Biochemist: How does a binder grip a mostly β-strand surface where acidic and basic side chains lie among aromatic and aliphatic ones? That is the problem posed by this LytR/AlgR family response regulator transcription factor from an unclassified Algoriphagus.

The target, possibly a single domain, is MDNKKANTSAIHNNLFIRENGCLIKIKIDEIEFINTEDVNLKIYLKSKQYTLRNPVKDLMRKLPENQFKKVHKFYIVNLKNIETIKRTEIKINRVIIPLSRHYYNEISTSIKKQTISRNQIQ

The starting nanobody, numbered sequentially rather than by an antibody scheme, is QVQLVESGGGSVQAGGSLRLSCAASGKIDSILVYGWFRQAPGKEREGVAALLVDSGKTYYADSVKGRFTVSLDNAKNTVYLQMNSLKPEDTALYYCAAAKLAREDPLLPENYDYWGQGTQVTVSA

The two are predicted to dock like this:
Amino acid sequence: MDNKKANTSAIHNNLFIRENGCLIKIKIDEIEFINTEDVNLKIYLKSKQYTLRNPVKDLMRKLPENQFKKVHKFYIVNLKNIETIKRTEIKINRVIIPLSRHYYNEISTSIKKQTISRNQIQ
Amino acid sequence: QVQLVESGGGSVQAGGSLRLSCAASGKIDSILVYGWFRQAPGKEREGVAALLVDSGKTYYADSVKGRFTVSLDNAKNTVYLQMNSLKPEDTALYYCAAAKLAREDPLLPENYDYWGQGTQVTVSA
């Protein structure tokens, strides 16, 4: 069994992971979302993806705490890269990511300071 | 690790109806979109209908809008395509497809990861 797992290390806005025997630099702000369904995590950037064999908690320990949020059973999103938020979905880079109802309140609170309110006309 | 099995194809006269079924099995919890595609002899595979699993939102090719309806029975893990007012131009091999990522254009075959073997629909004049 070829079990060389990708390893991670962080330096500033950089994450280093091991994939296929190489250390690969990933800019944390360029991560769009992470799929956690499989044994191997899939880390999605705009034009490419990487596979990481570490548990999700190892990855999350290296990421800024208030930048990445779980939004679904299998998805963690980078708040910096969200294009739209609806009650049931988030769009990032033309991908529609499901948003579970109980996570909606958490993410709405996380972005409330950056939400422009409209005056209502009675 | 996702298997899709279509059924319900057959021959029908123009104006008739058919319902296709697609039974999904395996690691289907991660599937975000199901799609129906068709391919007539000598033509490229084209998108017919798609359904987003979590929201239930549906998409249809213009050629089938108002005649075809896609639906999902979560309890049976089965996707349906109800085809009404069938025309000879609907004659094709129909495929069920599924994907782990839902992209903005869900009628494009390249956006799908898993495919069934297809079921033939023949509409006679």
């Amino acid at each position: 069994m070829d079990n060389k797992k990708a390893n991670t290390s962080a330096i500033h806005n950089n994450l280093f992971i091991r994939e296929n025997g190489c250390l690969i630099k990933i800019k944390i702000d360029e991560i769009e979302f992470i799929n956690t369904e499989d044994v191997n995590l899939k880390i999605y950037l705009k034009s490419k993806q990487y596979t990481l064999r570490n548990p999700v908690k190892d990855l999350m320990r290296k990421l800024p705490e208030n930048q990445f949020k779980k939004v679904h059973k299998f998805y963690i999103v980078n708040l910096k890269n969200i294009e739209t938020i609806k009650r049931t979905e988030i769009k990032i880079n033309r991908v529609i990511i499901p948003l579970s109802r109980h996570y909606y309140n958490e993410i709405s609170t996380s972005i409330k300071k950056q939400t422009i309110s409209r005056n209502q006309i009675q | 690790q996702v298997q899709l099995v279509e059924s319900g194809g057959g021959s029908v006269q123009a104006g008739g109806s058919l319902r296709l079924s697609c039974a999904a099995s395996g690691k289907i919890d991660s599937i975000l979109v199901y799609g129906w595609f068709r391919q007539a002899p000598g033509k490229e595979r084209e998108g017919v209908a798609a359904l987003l699993v979590d929201s239930g939102k549906t998409y249809y090719a213009d050629s089938v809008k108002g005649r075809f309806t896609v639906s999902l029975d979560n309890a049976k893990n089965t996707v349906y395509l109800q085809m009404n007012s069938l025309k000879p131009e609907d004659t094709a091999l129909y495929y069920c497809a599924a994907a782990k990522l839902a992209r903005e254009d869900p009628l494009l075959p390249e956006n799908y990861d898993y495919w069934g073997q297809g079921t033939q629909v023949t509409v006679s004049a």

Structural biologist: The structures and binding effects here are all computed, not measured. Initially, the binder's CDR1 meets target E37, F74, Y75 and P98, and CDR2 also touches P98. CDR3 lies against F33, Y44 and Y75 and pairs its backbone with R94 and I96. Each mutant is compared with its parent, the best design so far.

Biochemist: What's L to Q at position 32 likely to do to binding?

Structural biologist: It's predicted to enhance it, so this becomes the parent. Both side chains pack from CDR1 against target Y75 and P98. A polar amide may suit a partly exposed spot, but the contacts don't explain the gain.

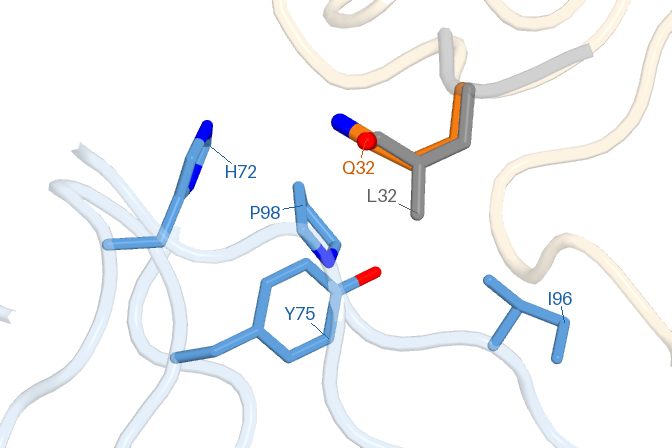
L to Q at position 32 near H72, Y75, I96 and P98, with the old side chain gray, the new orange and target residues blue. The close-ups each come from a single predicted structure, whose polar contacts are dashed; the text counts only contacts that most of the models share.

Biochemist: K to E at position 100 with R to V at 103, both in CDR3: gain, loss or wash?

Structural biologist: A predicted loss, with no reliable placement of the binder. In the parent, K100 forms a salt bridge with target E37, while R103 only grazes R94, V95 and I96. Facing an acid with another acid is the likelier problem, though the changes aren't separated.

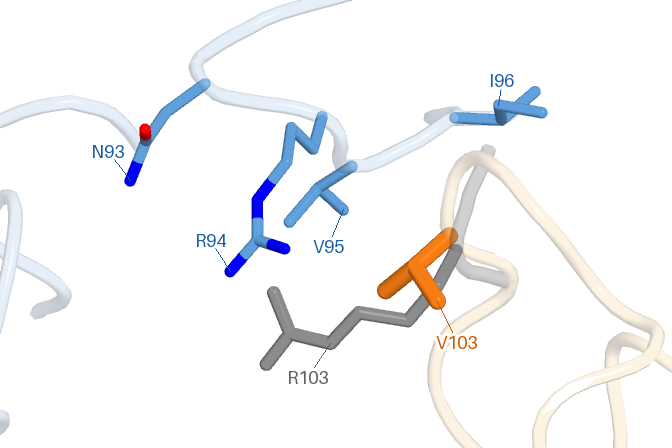
R to V at position 103, near target N93, R94, V95 and I96.

Biochemist: Is D to S at position 29, with S to G at 30 and D to P at 54, an improvement or a regression?

Structural biologist: A predicted regression. Position 29 makes little contact either way. Glycine gives up S30's hydrogen bond to target E37 and its packing on F74. In CDR2, proline loses D54's hydrogen bond to H72 and only brushes P98. Either loss could contribute.

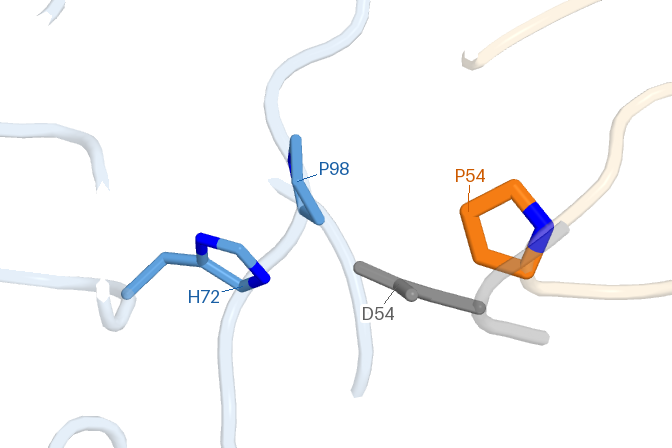
D to P at position 54, near target H72 and P98.

Biochemist: Does A to W at position 102 improve affinity?

Structural biologist: No, predicted affinity drops sharply, and no dependable pose emerges. A102 hydrogen-bonds to target I96 backbone to backbone. That close approach probably leaves no room for an indole.

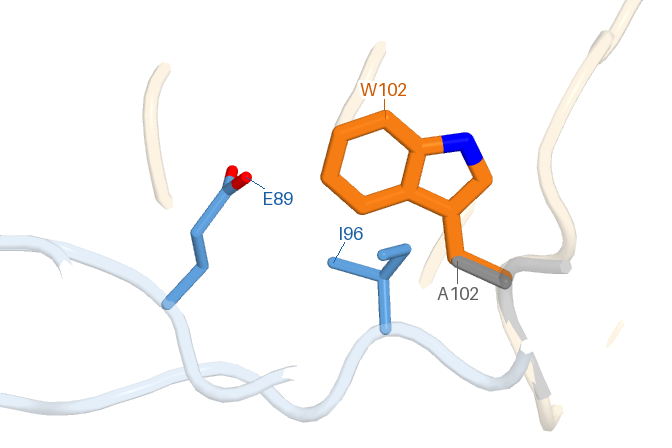
A to W at position 102, near target E89 and I96.

Biochemist: Is L to F at position 101 bad news for binding?

Structural biologist: Yes, very bad news in the prediction, again without a trustworthy pose. L101 nestles against target F33, Y44 and Y75. Aromatic neighbors might seem to invite another ring, but a rigid, flat phenyl apparently fits poorly.

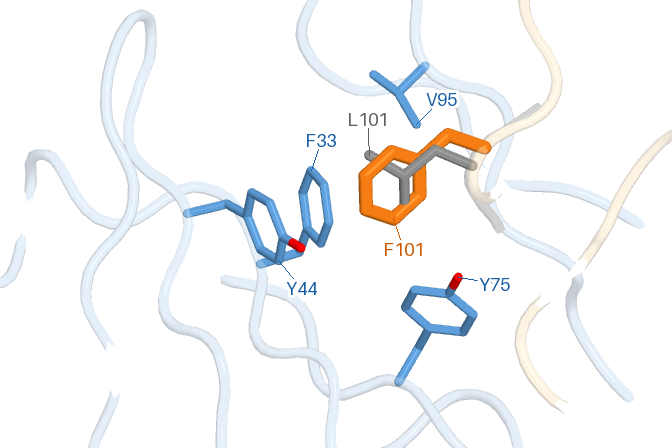
L to F at position 101, near target F33, Y44, Y75 and V95.

Biochemist: What should A to I at position 102 plus E to Y at 104 do?

Structural biologist: They're expected to diminish binding, and the pose is uncertain. Both parent residues pair with the target's backbone, and E104 also forms salt bridges with K91 and R94. Tyrosine lacks that charge, and branched isoleucine may crowd the pairing. I can't divide the blame.

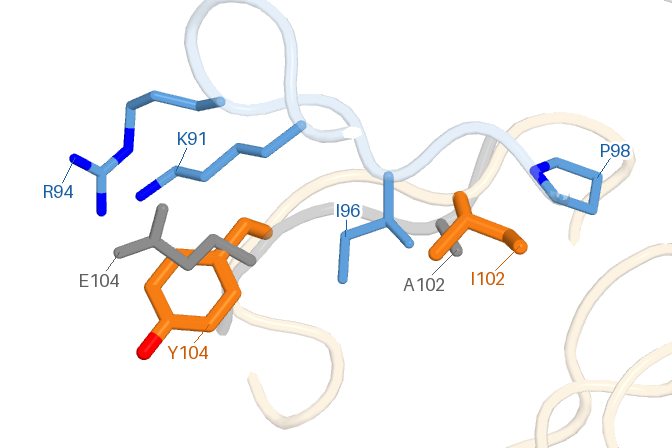
A to I at position 102 and E to Y at 104, near target K91, R94, I96 and P98.

Biochemist: Quick check on E to S at position 110: gain, loss or wash?

Structural biologist: A computed wash, so E110 stays. Neither residue holds a steady contact with the target from this part of CDR3.

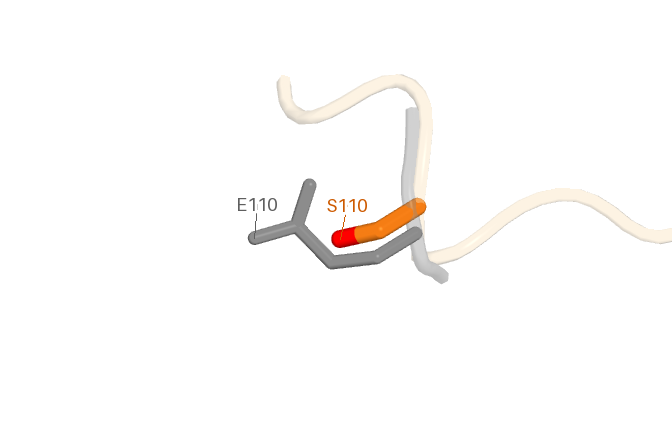
E to S at position 110, with no target residue close enough to draw.

Biochemist: Does D to H at position 54 with L to I at 101 improve on the parent or regress?

Structural biologist: It's a predicted improvement, and both changes carry forward. H54 gives up aspartate's hydrogen bond to target H72 for one to E89, and packs on T88 and E89 as well as P98. I101 keeps leucine's three aromatic partners and adds V95. Binder K57 also no longer sits near the like-charged target K86. Any of these could help.

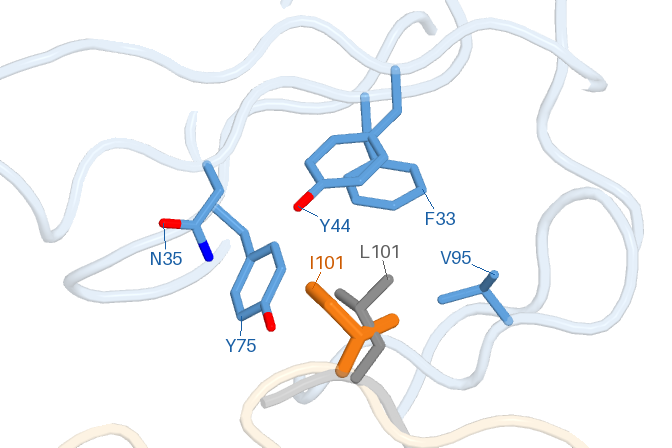
L to I at position 101, near target F33, N35, Y44, Y75 and V95.

Biochemist: Does S to Y at position 30 raise affinity?

Structural biologist: Yes, modelled affinity improves, making this the parent. Tyrosine still packs on target E37 and F74, but trades serine's hydrogen bond to E37 for bonds to D38's backbone and side chain. The ring plausibly supplies a broad face while carrying its hydroxyl out to that loop. Elsewhere, binder Q32 regains packing on Y75, and K57 returns near K86.

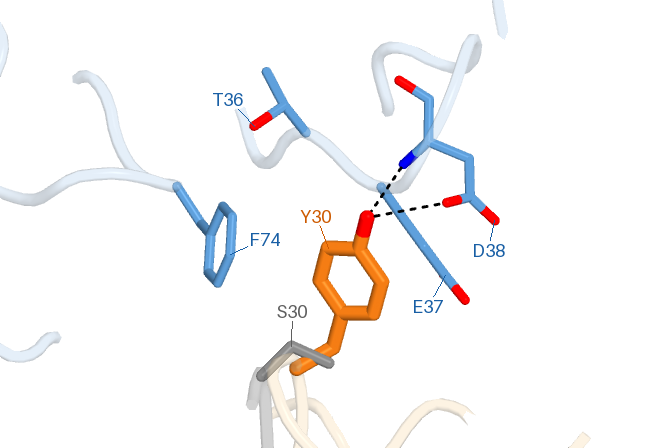
S to Y at position 30, near target T36, E37, D38 and F74.

Biochemist: Take D to Q at position 29, I to L at 101 and P to V at 106. Bad news?

Structural biologist: No, the prediction is good news, and all three are kept. Position 29 still only skims target F74, and 106, in CDR3, has no steady contact before or after. Leucine recovers F33, which isoleucine no longer packs against in this parent, and releases V95. Binder H54 also gains packing on L99. No single change can claim the credit.

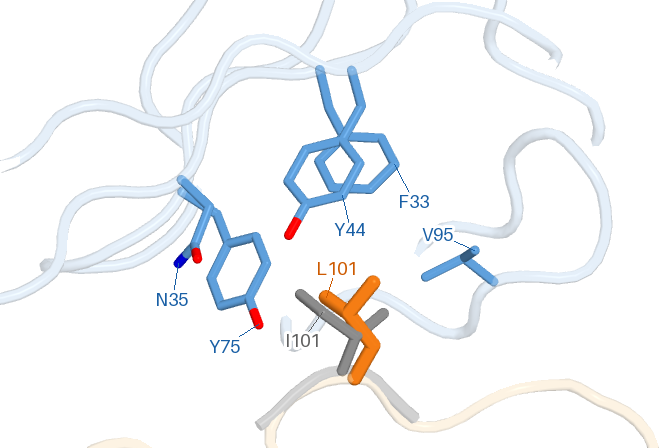
I to L at position 101, near target F33, N35, Y44, Y75 and V95.

Biochemist: What's the likely effect of K to R at position 27, H to Y at 54 and L to A at 101?

Structural biologist: Predicted binding is much weaker. In CDR1, R27 keeps the salt bridge to target D38 and adds one to E37. Y54 touches H72 instead of T88 and loses histidine's hydrogen bond to the L99 backbone. A101 abandons F33 and Y44 and hardly reaches Y75. I suspect that emptied hydrophobic patch most, though it isn't isolated.

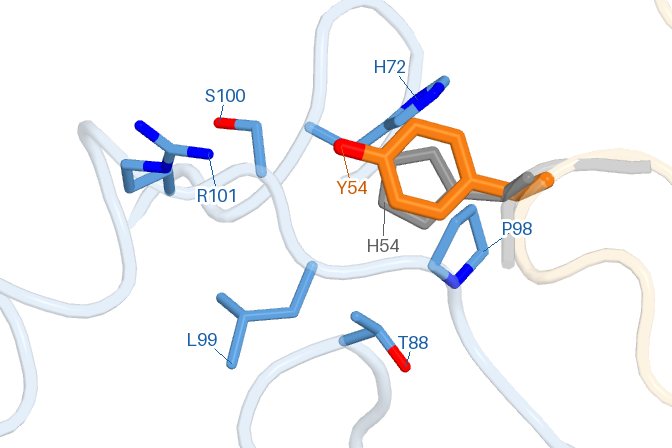
H to Y at position 54, near target H72, T88, P98, L99 and S100.

Biochemist: And Y to S at position 30: gain, loss or wash?

Structural biologist: A large predicted loss. Serine retains only packing on target E37, losing F74 and all contact with D38. Binder K100 picks up a salt bridge to D38 and L101 reaches V95, but these evidently don't compensate.

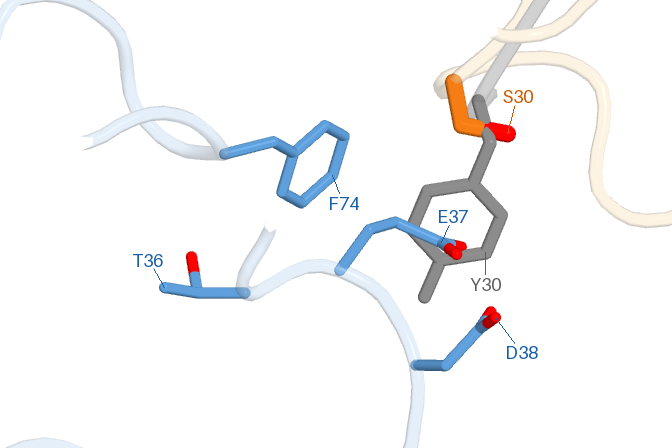
Y to S at position 30, near target T36, E37, D38 and F74.

Biochemist: Is the mutant with R to K at position 103 an improvement or a regression?

Structural biologist: Neither; it's predicted to be on par, and R103 stays. Both cations merely graze target R94, V95 and I96, so the guanidinium seems to add little.

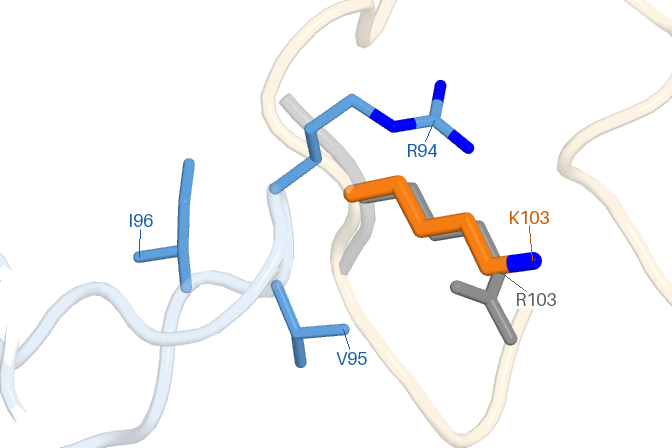
R to K at position 103, near target R94, V95 and I96.

Biochemist: Does Y to R at position 30 improve affinity?

Structural biologist: No, computed affinity falls steeply. Arginine still packs on target E37 and F74, but loses the D38 contacts and forms no salt bridge, despite the nearby acids. Binder H54 also shifts from L99 to E89. Length and opposite charge seem poor substitutes for tyrosine's ring and hydroxyl.

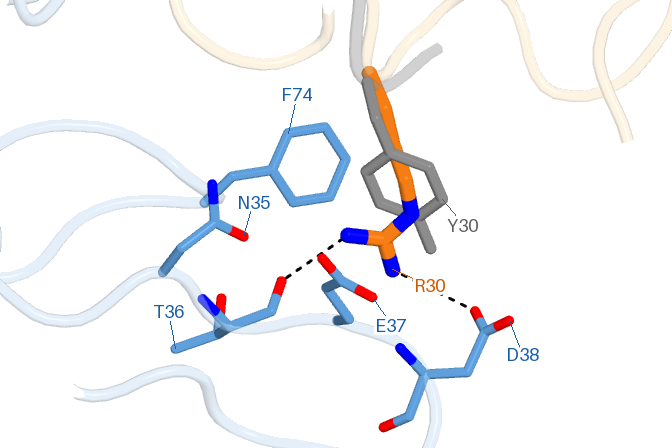
Y to R at position 30, near target N35, T36, E37, D38 and F74.

Biochemist: Is K to N at position 27 bad news?

Structural biologist: Neither good nor bad in the prediction, so the parent stands. The salt bridge to target D38 disappears, as does binder Y30's hydrogen bond to that side chain. Both look dispensable, suggesting that tyrosine's value lies more in its packing and its bond to the D38 backbone.

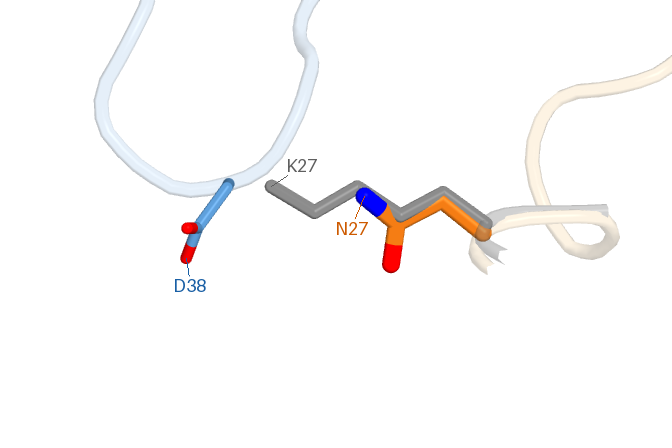
K to N at position 27, near target D38.

Biochemist: Which design is best overall?

Structural biologist: The one that adds Q29, Y30, Q32, H54 and V106 to the starting nanobody, with leucine restored at 101. It has a confidently modelled interface and is predicted to bind far better than the start.

Its sequence is QVQLVESGGGSVQAGGSLRLSCAASGKIQYIQVYGWFRQAPGKEREGVAALLVHSGKTYYADSVKGRFTVSLDNAKNTVYLQMNSLKPEDTALYYCAAAKLAREDVLLPENYDYWGQGTQVTVSA

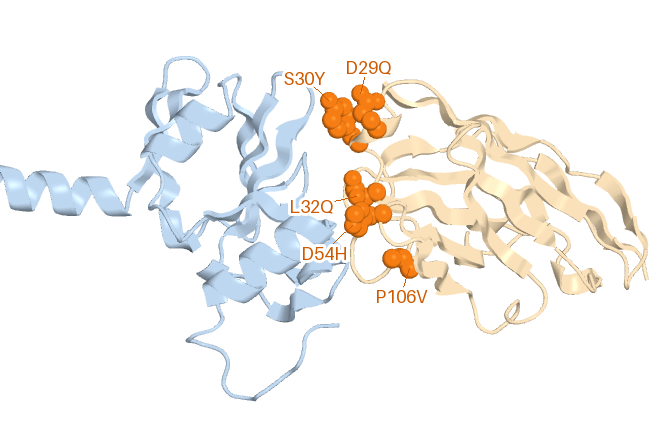
The final complex, with the target pale blue, the binder pale orange and side chains that differ from the start as orange spheres.

Biochemist: So what does this target want from a binder?

Structural biologist: The predictions most clearly favor tyrosine at binder position 30, against target E37, D38 and F74, and a medium aliphatic residue at 101, against F33, Y44 and Y75. They also favor a small residue at 102, where the backbones pair, and glutamine over leucine at 32.

Less certainly, since these positions change only alongside others, they favor histidine at 54 by target P98 and L99, a cation at 100 facing E37, and an acid at 104 facing K91 and R94. Positions 27, 103 and 110 tolerate the individual swaps tried. The predictions argue against serine or arginine at 30, phenylalanine and probably alanine at 101, and bulk at 102.